# Refining a nanobody against N-acetyltransferase 9-like protein

The target was N-acetyltransferase 9-like protein from *Nematostella vectensis*.

Target sequence: MKINSEVALVGNQIILVPYKEKHVPRYHEWMQSPELLEQTASERLMLQQEYDMQQSWLNDENKCTFIVLDKQKWNDNGNNEIESMAGDVNLFFNDPDDLHVAEIEIMIAEPSSRGRGLGKEALLIMMSYGISKLHVNRFTAKIGHDNEPSLSLFNKLGFTKISESEVFKEVTLKFDSNNFTNLTADVTELHYPIKTQA

Starting nanobody, numbered sequentially along the chain: QLQLVESGGGLVQAGGSLRLSCTASGSADLMGWFRQGPGKEREFVAYIFVAIGVTYYADSVKGRFTISRDNAKNTLYLQMNSLKSEDTAVYYCAAFLRGRYYWDVWGKGTRVTVSS

Folding the sequences together gives this model.
């Protein structure tokens, strides 16, 4: 999506940055993991196909993607963006009959960035951005039956089950944006690329 | 909900050509063609990245088949040249609508029969 391609969102523990060509090699390394492919319902790609997918997402107004940076790593490594990459968070506008419904997805791929609440904060910041900038009034999430970490995370945020698919072995959850008033996301919006102090 | 409708199948002699069409009711990330021959499993033929126009082909059809898209008509094409008897199959249009690499919408298929 072009609208977020020059935006960075700075939270307490994370920084969300636009998905750019420079991130593709590390993203591709994540997608070589059988565990992450299963958890995200993804097929393996060759590196060039990963570059093509990044360009496709950038040029698709129905896809809003941020790379999640681990802010502790960012502060500790001299603001090295690639070495700070922890995962991604996405909004997908898949319903042509309702442009205000978005599917939200989160992946914390780096083992050293898991278990510290980074996924929760990334979801909260992305939901806030989606509501205010993209006019999302309802979120959905499709999560594999066996993905207990994601199921627990979305349940804690107030997502509720609406259906199950035996064919895809997944659960569909929902969240009404009106319920976001019970949640908080401390975020500062900056221009990307992030200007670092010399 | 996205719907895909194929057309253009038929009977053709070996060495001949056909053009398949697939009209989509909405947008998708990737669109592609798959086929299922008699007694065989469904196999990949070609796909295109809708937003950027980049294409990929199965080795068995590379150089003979061309995938393309008319964005104004929201229509996917498969130009099939130099057809062989082993190209006989039901051809399916498919699309990615969800955020990751997953083919979740399929057409009903169109039959192509290549006679020797």
């Amino acid at each position: 999506m072009k609208i977020n391609s020059e935006v960075a969102l700075v939270g307490n523990q994370i920084i969300l940055v636009p998905y750019k060509e420079k991130h593709v090699p590390r993203y591709h390394e994540w997608m070589q993991s059988p565990e992450l492919l299963e958890q995200t319902a993804s097929e393996r790609l060759m590196l060039q196909q990963e570059y093509d997918m990044q360009q496709s997402w950038l040029n698709d107004e129905n896809k809003c993607t941020f790379i999640v940076l681990d802010k502790q790593k960012w502060n500790d490594n001299g603001n090295n963006e690639i070495e700070s990459m922890a995962g991604d968070v996405n909004l997908f506008f898949n319903d042509p009959d309702d442009l205000h419904v978005a599917e939200i997805e989160i992946m914390i791929a780096e083992p050293s960035s898991r278990g510290r609440g980074l996924g929760k904060e990334a979801l909260l910041i992305m939901m806030s951005y989606g509501i205010s900038k993209l006019h999302v009034n309802r979120f959905t999430a499709k999560i594999g039956h066996d993905n207990e970490p994601s199921l627990s995370l979305f349940n804690k945020l107030g997502f509720t089950k609406i259906s199950e698919s035996e064919v895809f072995k997944e659960v569909t959850l929902k969240f009404d944006s009106n319920n976001f008033t019970n949640l908080t996301a401390d975020v500062t919006e900056l221009h990307y690329p992030i200007k670092t102090q010399a | 909900q996205l719907q895909l409708v194929e057309s253009g199948g038929g009977l053709v002699q070996a060495g001949g050509s056909l053009r398949l069409s697939c009209t989509a009711s909405g947008s998708a990330d990737l669109m592609g063609w798959f086929r299922q021959g008699p007694g065989k499993e469904r196999e990949f033929v070609a796909y295109i990245f809708v937003a950027i126009g980049v294409t990929y082909y199965a080795d068995s059809v590379k150089g003979r088949f061309t995938i393309s898209r008319d964005n104004a008509k929201n229509t996917l094409y498969l130009q099939m040249n130099s057809l062989k008897s082993e190209d006989t199959a039901v051809y399916y249009c498919a699309a990615f609508l969800r955020g990751r690499y997953y083919w979740d919408v399929w057409g009903k298929g169109t039959r192509v029969t290549v006679s020797s």

All structures and outcomes were computed predictions, with nothing measured in a laboratory.

## The long binding loop and its neighbours

Round 1 combined I52Y and R98Q. Binder I52 had rested against target D52 and Q55, while R98 formed a salt bridge with target E170 beside K142. Carrying both changes, the binder formed a weaker predicted interaction than the starting design, which remained the incumbent. No reliable pose emerged to explain the loss.

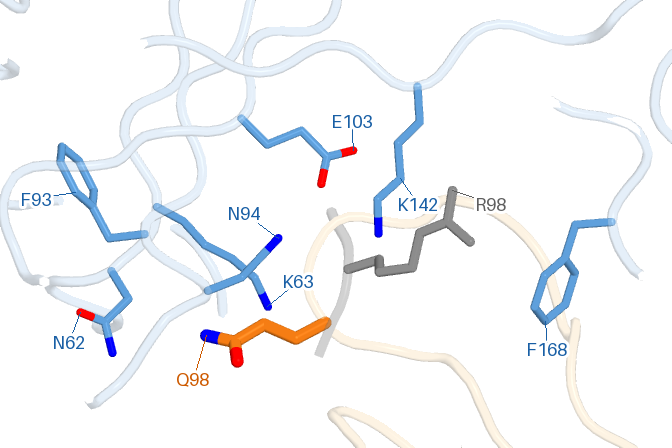
R98Q near target K63, E103 and K142, with the old side chain gray, the new one orange and target residues blue. Only one of the repeated predictions is pictured each time, with dashes for its possible hydrogen bonds; the text counts only contacts that most of the models share.

Round 2 paired R98Q with Y102F, whose tyrosine had grazed target A41. The changes left predicted affinity about the same and were dropped. Q98 hydrogen-bonded to target W57, and F102 met target T40, E43 and F168. Glutamine thus seemed tolerable, casting suspicion on I52Y in the previous round.

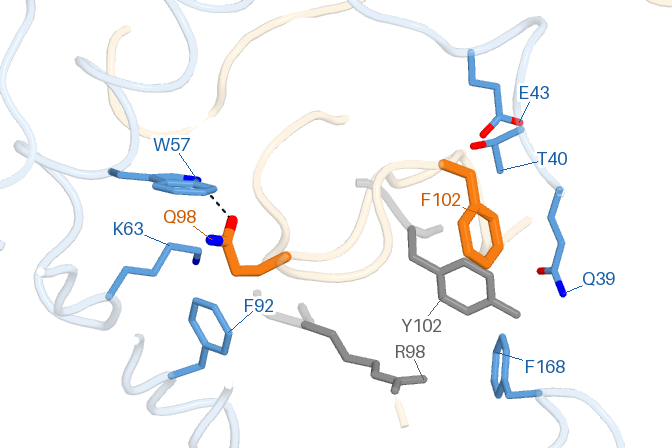
R98Q and Y102F with target T40, E43, W57 and F168.

Round 3 introduced L30I, F96E and W103F. L30 had leaned on target M53, F96 had no steady partner, and W103 brushed target E43. Against the incumbent, this variant was predicted to bind slightly tighter and replaced it. I30 and E96 only skimmed target M53 and F103 made no lasting contact, leaving the gain unexplained.

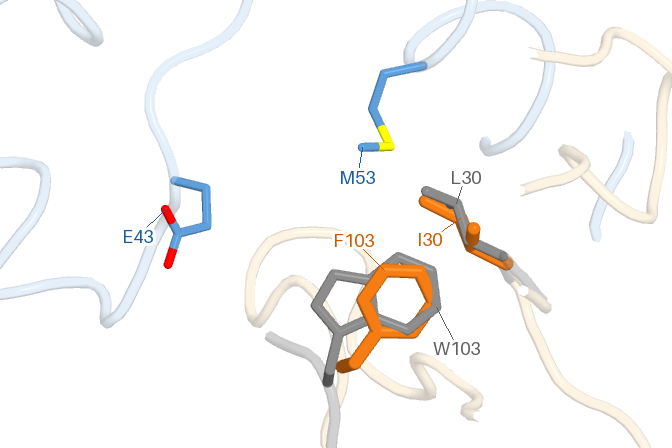
L30I and W103F with target E43 and M53.

Round 4 tried A51H and R100T. A51 had touched target N59, while R100 lay against target Y27, M31, S42 and W57 and paired with E50. With these changes, the binder was impaired in predicted binding, and the incumbent stayed. The pose was uncertain. Threonine lacks arginine's reach and charge, a plausible cost, although histidine may have contributed.

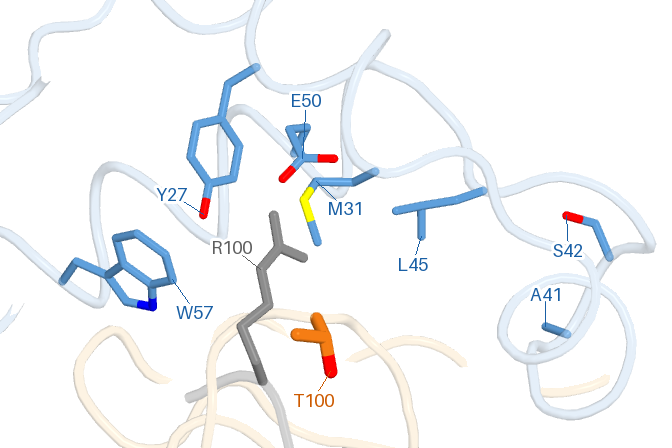
R100T with target Y27, M31, E50 and W57.

Round 5 made R98Y and Y101R. R98 had formed salt bridges with target E103 and E105, and Y101 touched target A41. The resulting binder formed a stronger predicted interaction and became the incumbent. In a shifted pose, Y98 hydrogen-bonded to target D60 and N94, while R101 gained a salt bridge to target E50 and a backbone hydrogen bond with E43. Arginine probably suited this acidic neighbourhood, though neither change was isolated.

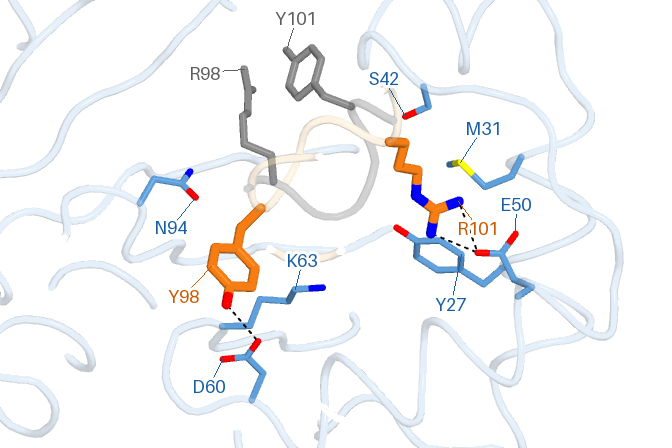
R98Y and Y101R with target M31, E50, D60 and N94.

Round 6 combined D29E with the reversion Y98R. D29 had paired with target K63, and Y98 lay among target D60, N62, K63, F92 and N94. Together the changes raised predicted affinity, and both were kept. The pose moved again, with E29 hydrogen-bonding to target S56 and the W57 backbone, and R98 regaining target E103 and E105. Glutamate's extra reach, the restored charge, or both may have helped.

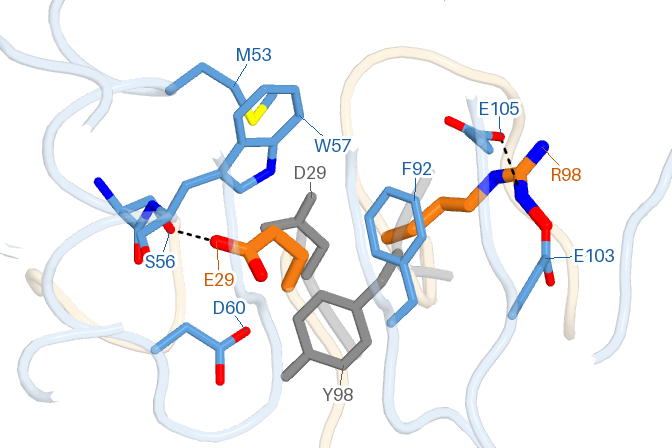
Y98R and D29E with target S56, W57, E103 and E105.

## The target helix and the surfaces beside it

Round 7 tested E29S and Y102M. E29 had bonded to target S56 and W57, while Y102 touched target F168 and hydrogen-bonded to E170. Variant and incumbent were predicted to bind about equally, so the incumbent stayed. S29 hydrogen-bonded to target D60, M102 met target E43, and binder E96 paired with target K63. These contacts perhaps offset those lost.

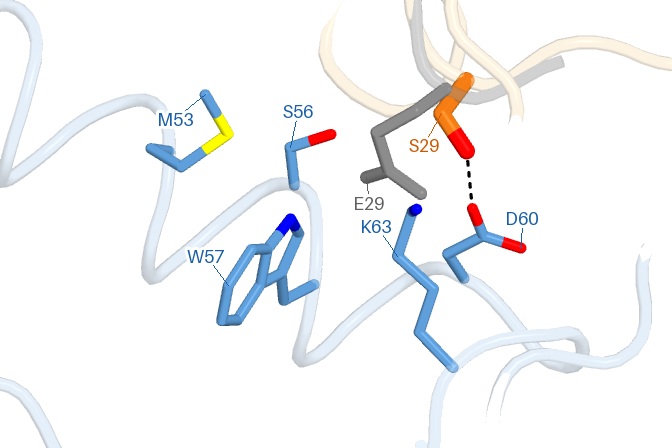
E29S with target S56, W57 and D60.

Round 8 brought E29F, V54F and R100V. E29 had engaged target S56 and W57, V54 touched target D52, and R100 reached target E50 amid Y27, M31, L45 and W57. Carrying all three, the binder was severely impaired in predicted binding and was discarded. It could not be placed reliably. Exchanging charged side chains for hydrophobic ones probably sacrificed polar contacts, but the blame could not be divided.

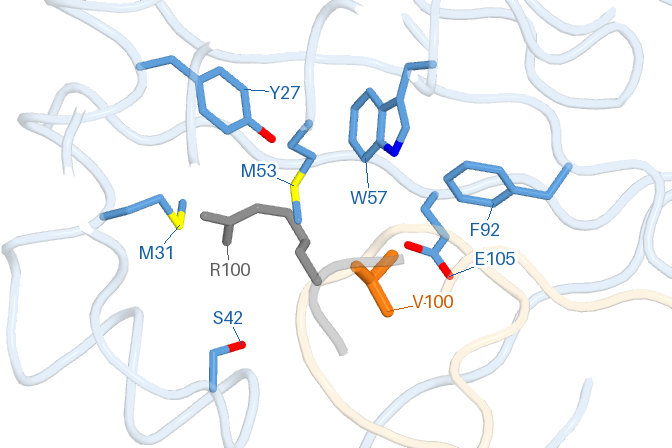
R100V with target Y27, M31 and W57.

Round 9 made E29D, I30M and E96R. E29 had lain along target S56, W57 and D60, I30 grazed target M53, and E96 lacked a steady partner. This binder formed a weaker predicted interaction than the incumbent and was set aside. In an altered pose, D29 scarcely reached target S56 and W57, M30 found no partner, and R96 brushed target M53. Aspartate was possibly too short to preserve glutamate's hydrogen bonds.

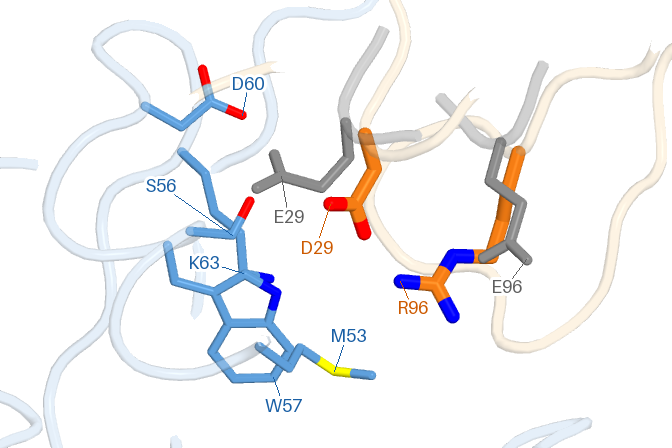
E29D and E96R with target M53, S56 and W57.

Round 10 joined Y56S and R101N. Binder Y56 had touched target Q49 and hydrogen-bonded to D52, while R101 then paired with target E105 and E170. The changes sharply lowered predicted affinity and were rejected. No dependable pose was found, but smaller, neutral residues plausibly gave up both aromatic packing and charge pairing.

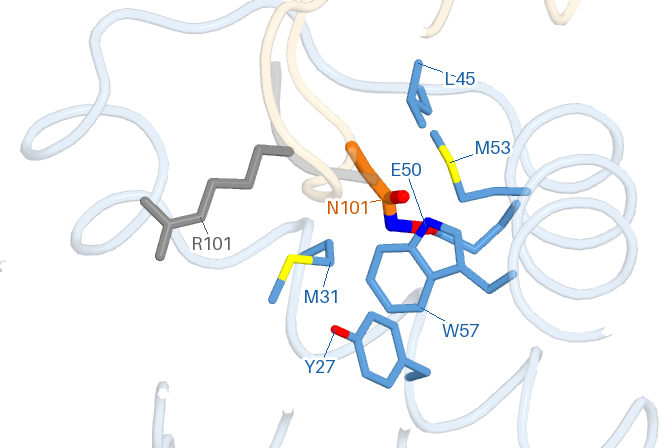
R101N near target Y27, E50 and W57, with the old binder laid onto the new pose.

Round 11 combined Y56S, R98M and Y102I. Y56 had contacted target Q49 and D52, R98 target F92, E103 and E105, and Y102 target F168 and E170. Compared with the incumbent, the variant was predicted to bind far more weakly and was dropped. Its placement was unresolved. Y56S had now featured in two large losses, suggesting that the tyrosine mattered, although it never changed alone.

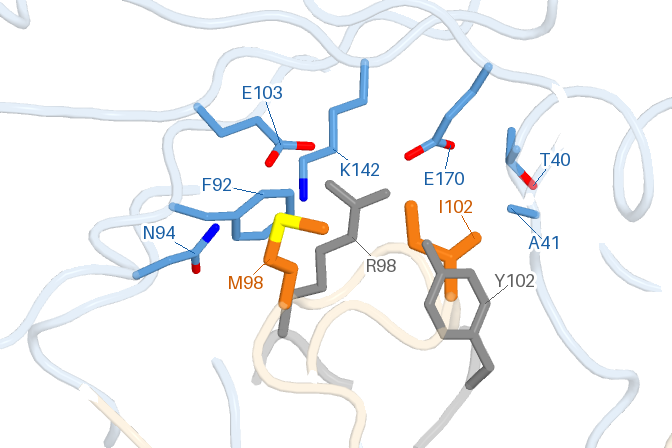
R98M and Y102I with target F92, E103 and E170.

Round 12 tried A51V and L97R. A51 had sat against target N59 and D60, and L97 against target N94. With this pair, the binder improved in predicted binding and became the incumbent. V51 kept alanine's partners, perhaps filling the space better. R97 approached target K142, a like charge, so its contacts offered no explanation for the gain.

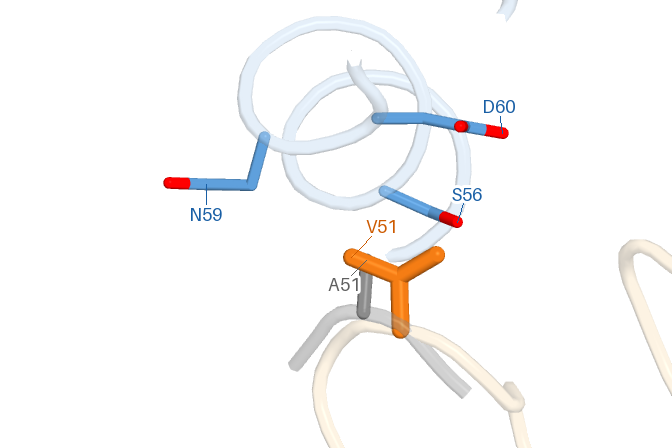
A51V with target S56, N59 and D60.

## The loop tip and the helix edge

Round 13 introduced G99I and R100Q. G99 had skimmed target K63, F92 and E105, while R100 now formed salt bridges with target E103 and E105. Carrying these changes, the binder formed a far weaker predicted interaction, and the incumbent stood. I99 nestled against target W57, N90 and F92, and Q100 hydrogen-bonded to target S42, E105 and K142. The added contacts apparently could not repay the loss of charge or of glycine's flexibility.

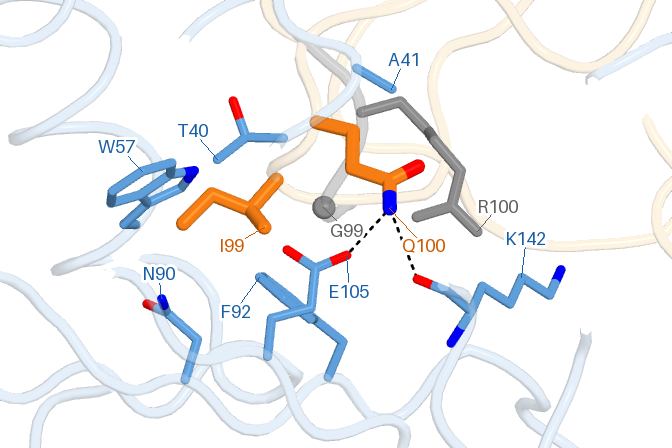
R100Q and G99I with target W57, F92, E105 and K142.

Round 14 paired Y47Q with G99M. Y47 had hydrogen-bonded to target Q49, and G99 lay lightly against target K63, F92 and E105. The pair greatly lowered predicted affinity and was not kept. Q47 hardly reached target Q49. M99 settled on target M53 and S56, both of which binder F49 lost, suggesting that a large side chain at 99 disturbed existing packing.

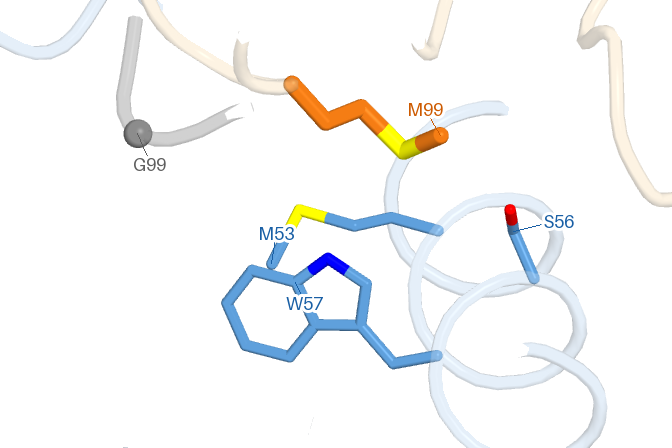
G99M near target M53, S56 and W57, with the old binder laid onto the new pose.

Round 15 made the reversions E29D and R101Y. E29 had contacted target M53 and W57, while R101 touched target M31, S42 and E43 and paired with E50. The variant was predicted to bind far more weakly than the incumbent, which stayed. Y101 packed broadly around target Y27, M31 and W57 but offered no salt bridge, and D29 was left near the like charge of target D60. Charge and reach seemingly outweighed the extra packing.

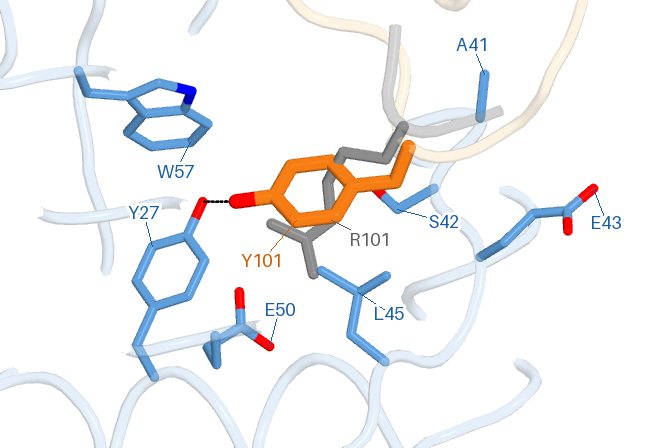
R101Y with target Y27, E43, E50 and W57.

Round 16 tested I30A and V51A. I30 had grazed target M53, and V51 rested on target N59 and D60. With two alanines, the binder was heavily impaired in predicted binding and was rejected. No trustworthy pose remained. Trimming V51 may have loosened its fit, while I30 may have supported its own loop.

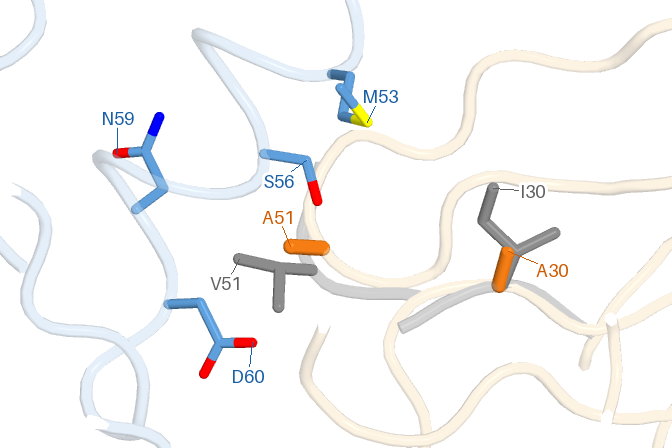
V51A and I30A with target M53, N59 and D60.

## The whole interface

The best design came from round 12. It carried D29E, L30I, A51V, F96E, L97R, Y101R and W103F, had a confidently modelled interface, and was predicted to bind far better than the start.

Final sequence: QLQLVESGGGLVQAGGSLRLSCTASGSAEIMGWFRQGPGKEREFVAYIFVVIGVTYYADSVKGRFTISRDNAKNTLYLQMNSLKSEDTAVYYCAAERRGRRYFDVWGKGTRVTVSS

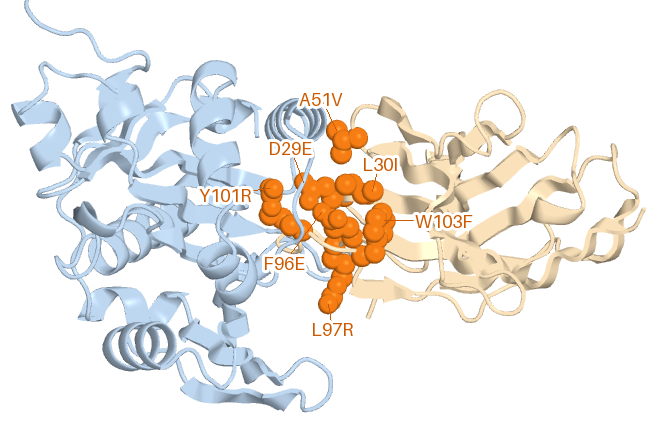
The final complex, with the target pale blue, the binder pale orange and side chains differing from the start as orange spheres.

The predictions favored a positively charged binder loop, with R98 facing target D60, R100 facing target E103 and E105, and R101 facing target E50. These partners varied between models, so the overall charge match was more credible than any single pairing. Along the target helix, the predictions favored glutamate at binder position 29 to reach target W57, aromatic residues at 47, 49 and 56, and branched hydrophobic residues at 51 and 52.

Because changes always came in groups, advice on single positions remained an inference. Serine at 29, glutamine at 98 and phenylalanine or methionine at 102 were tolerated in particular combinations. The predictions argued against replacing binder R100 or R101, enlarging G99, shrinking Y47, Y56, I30 or V51, and returning to aspartate at 29.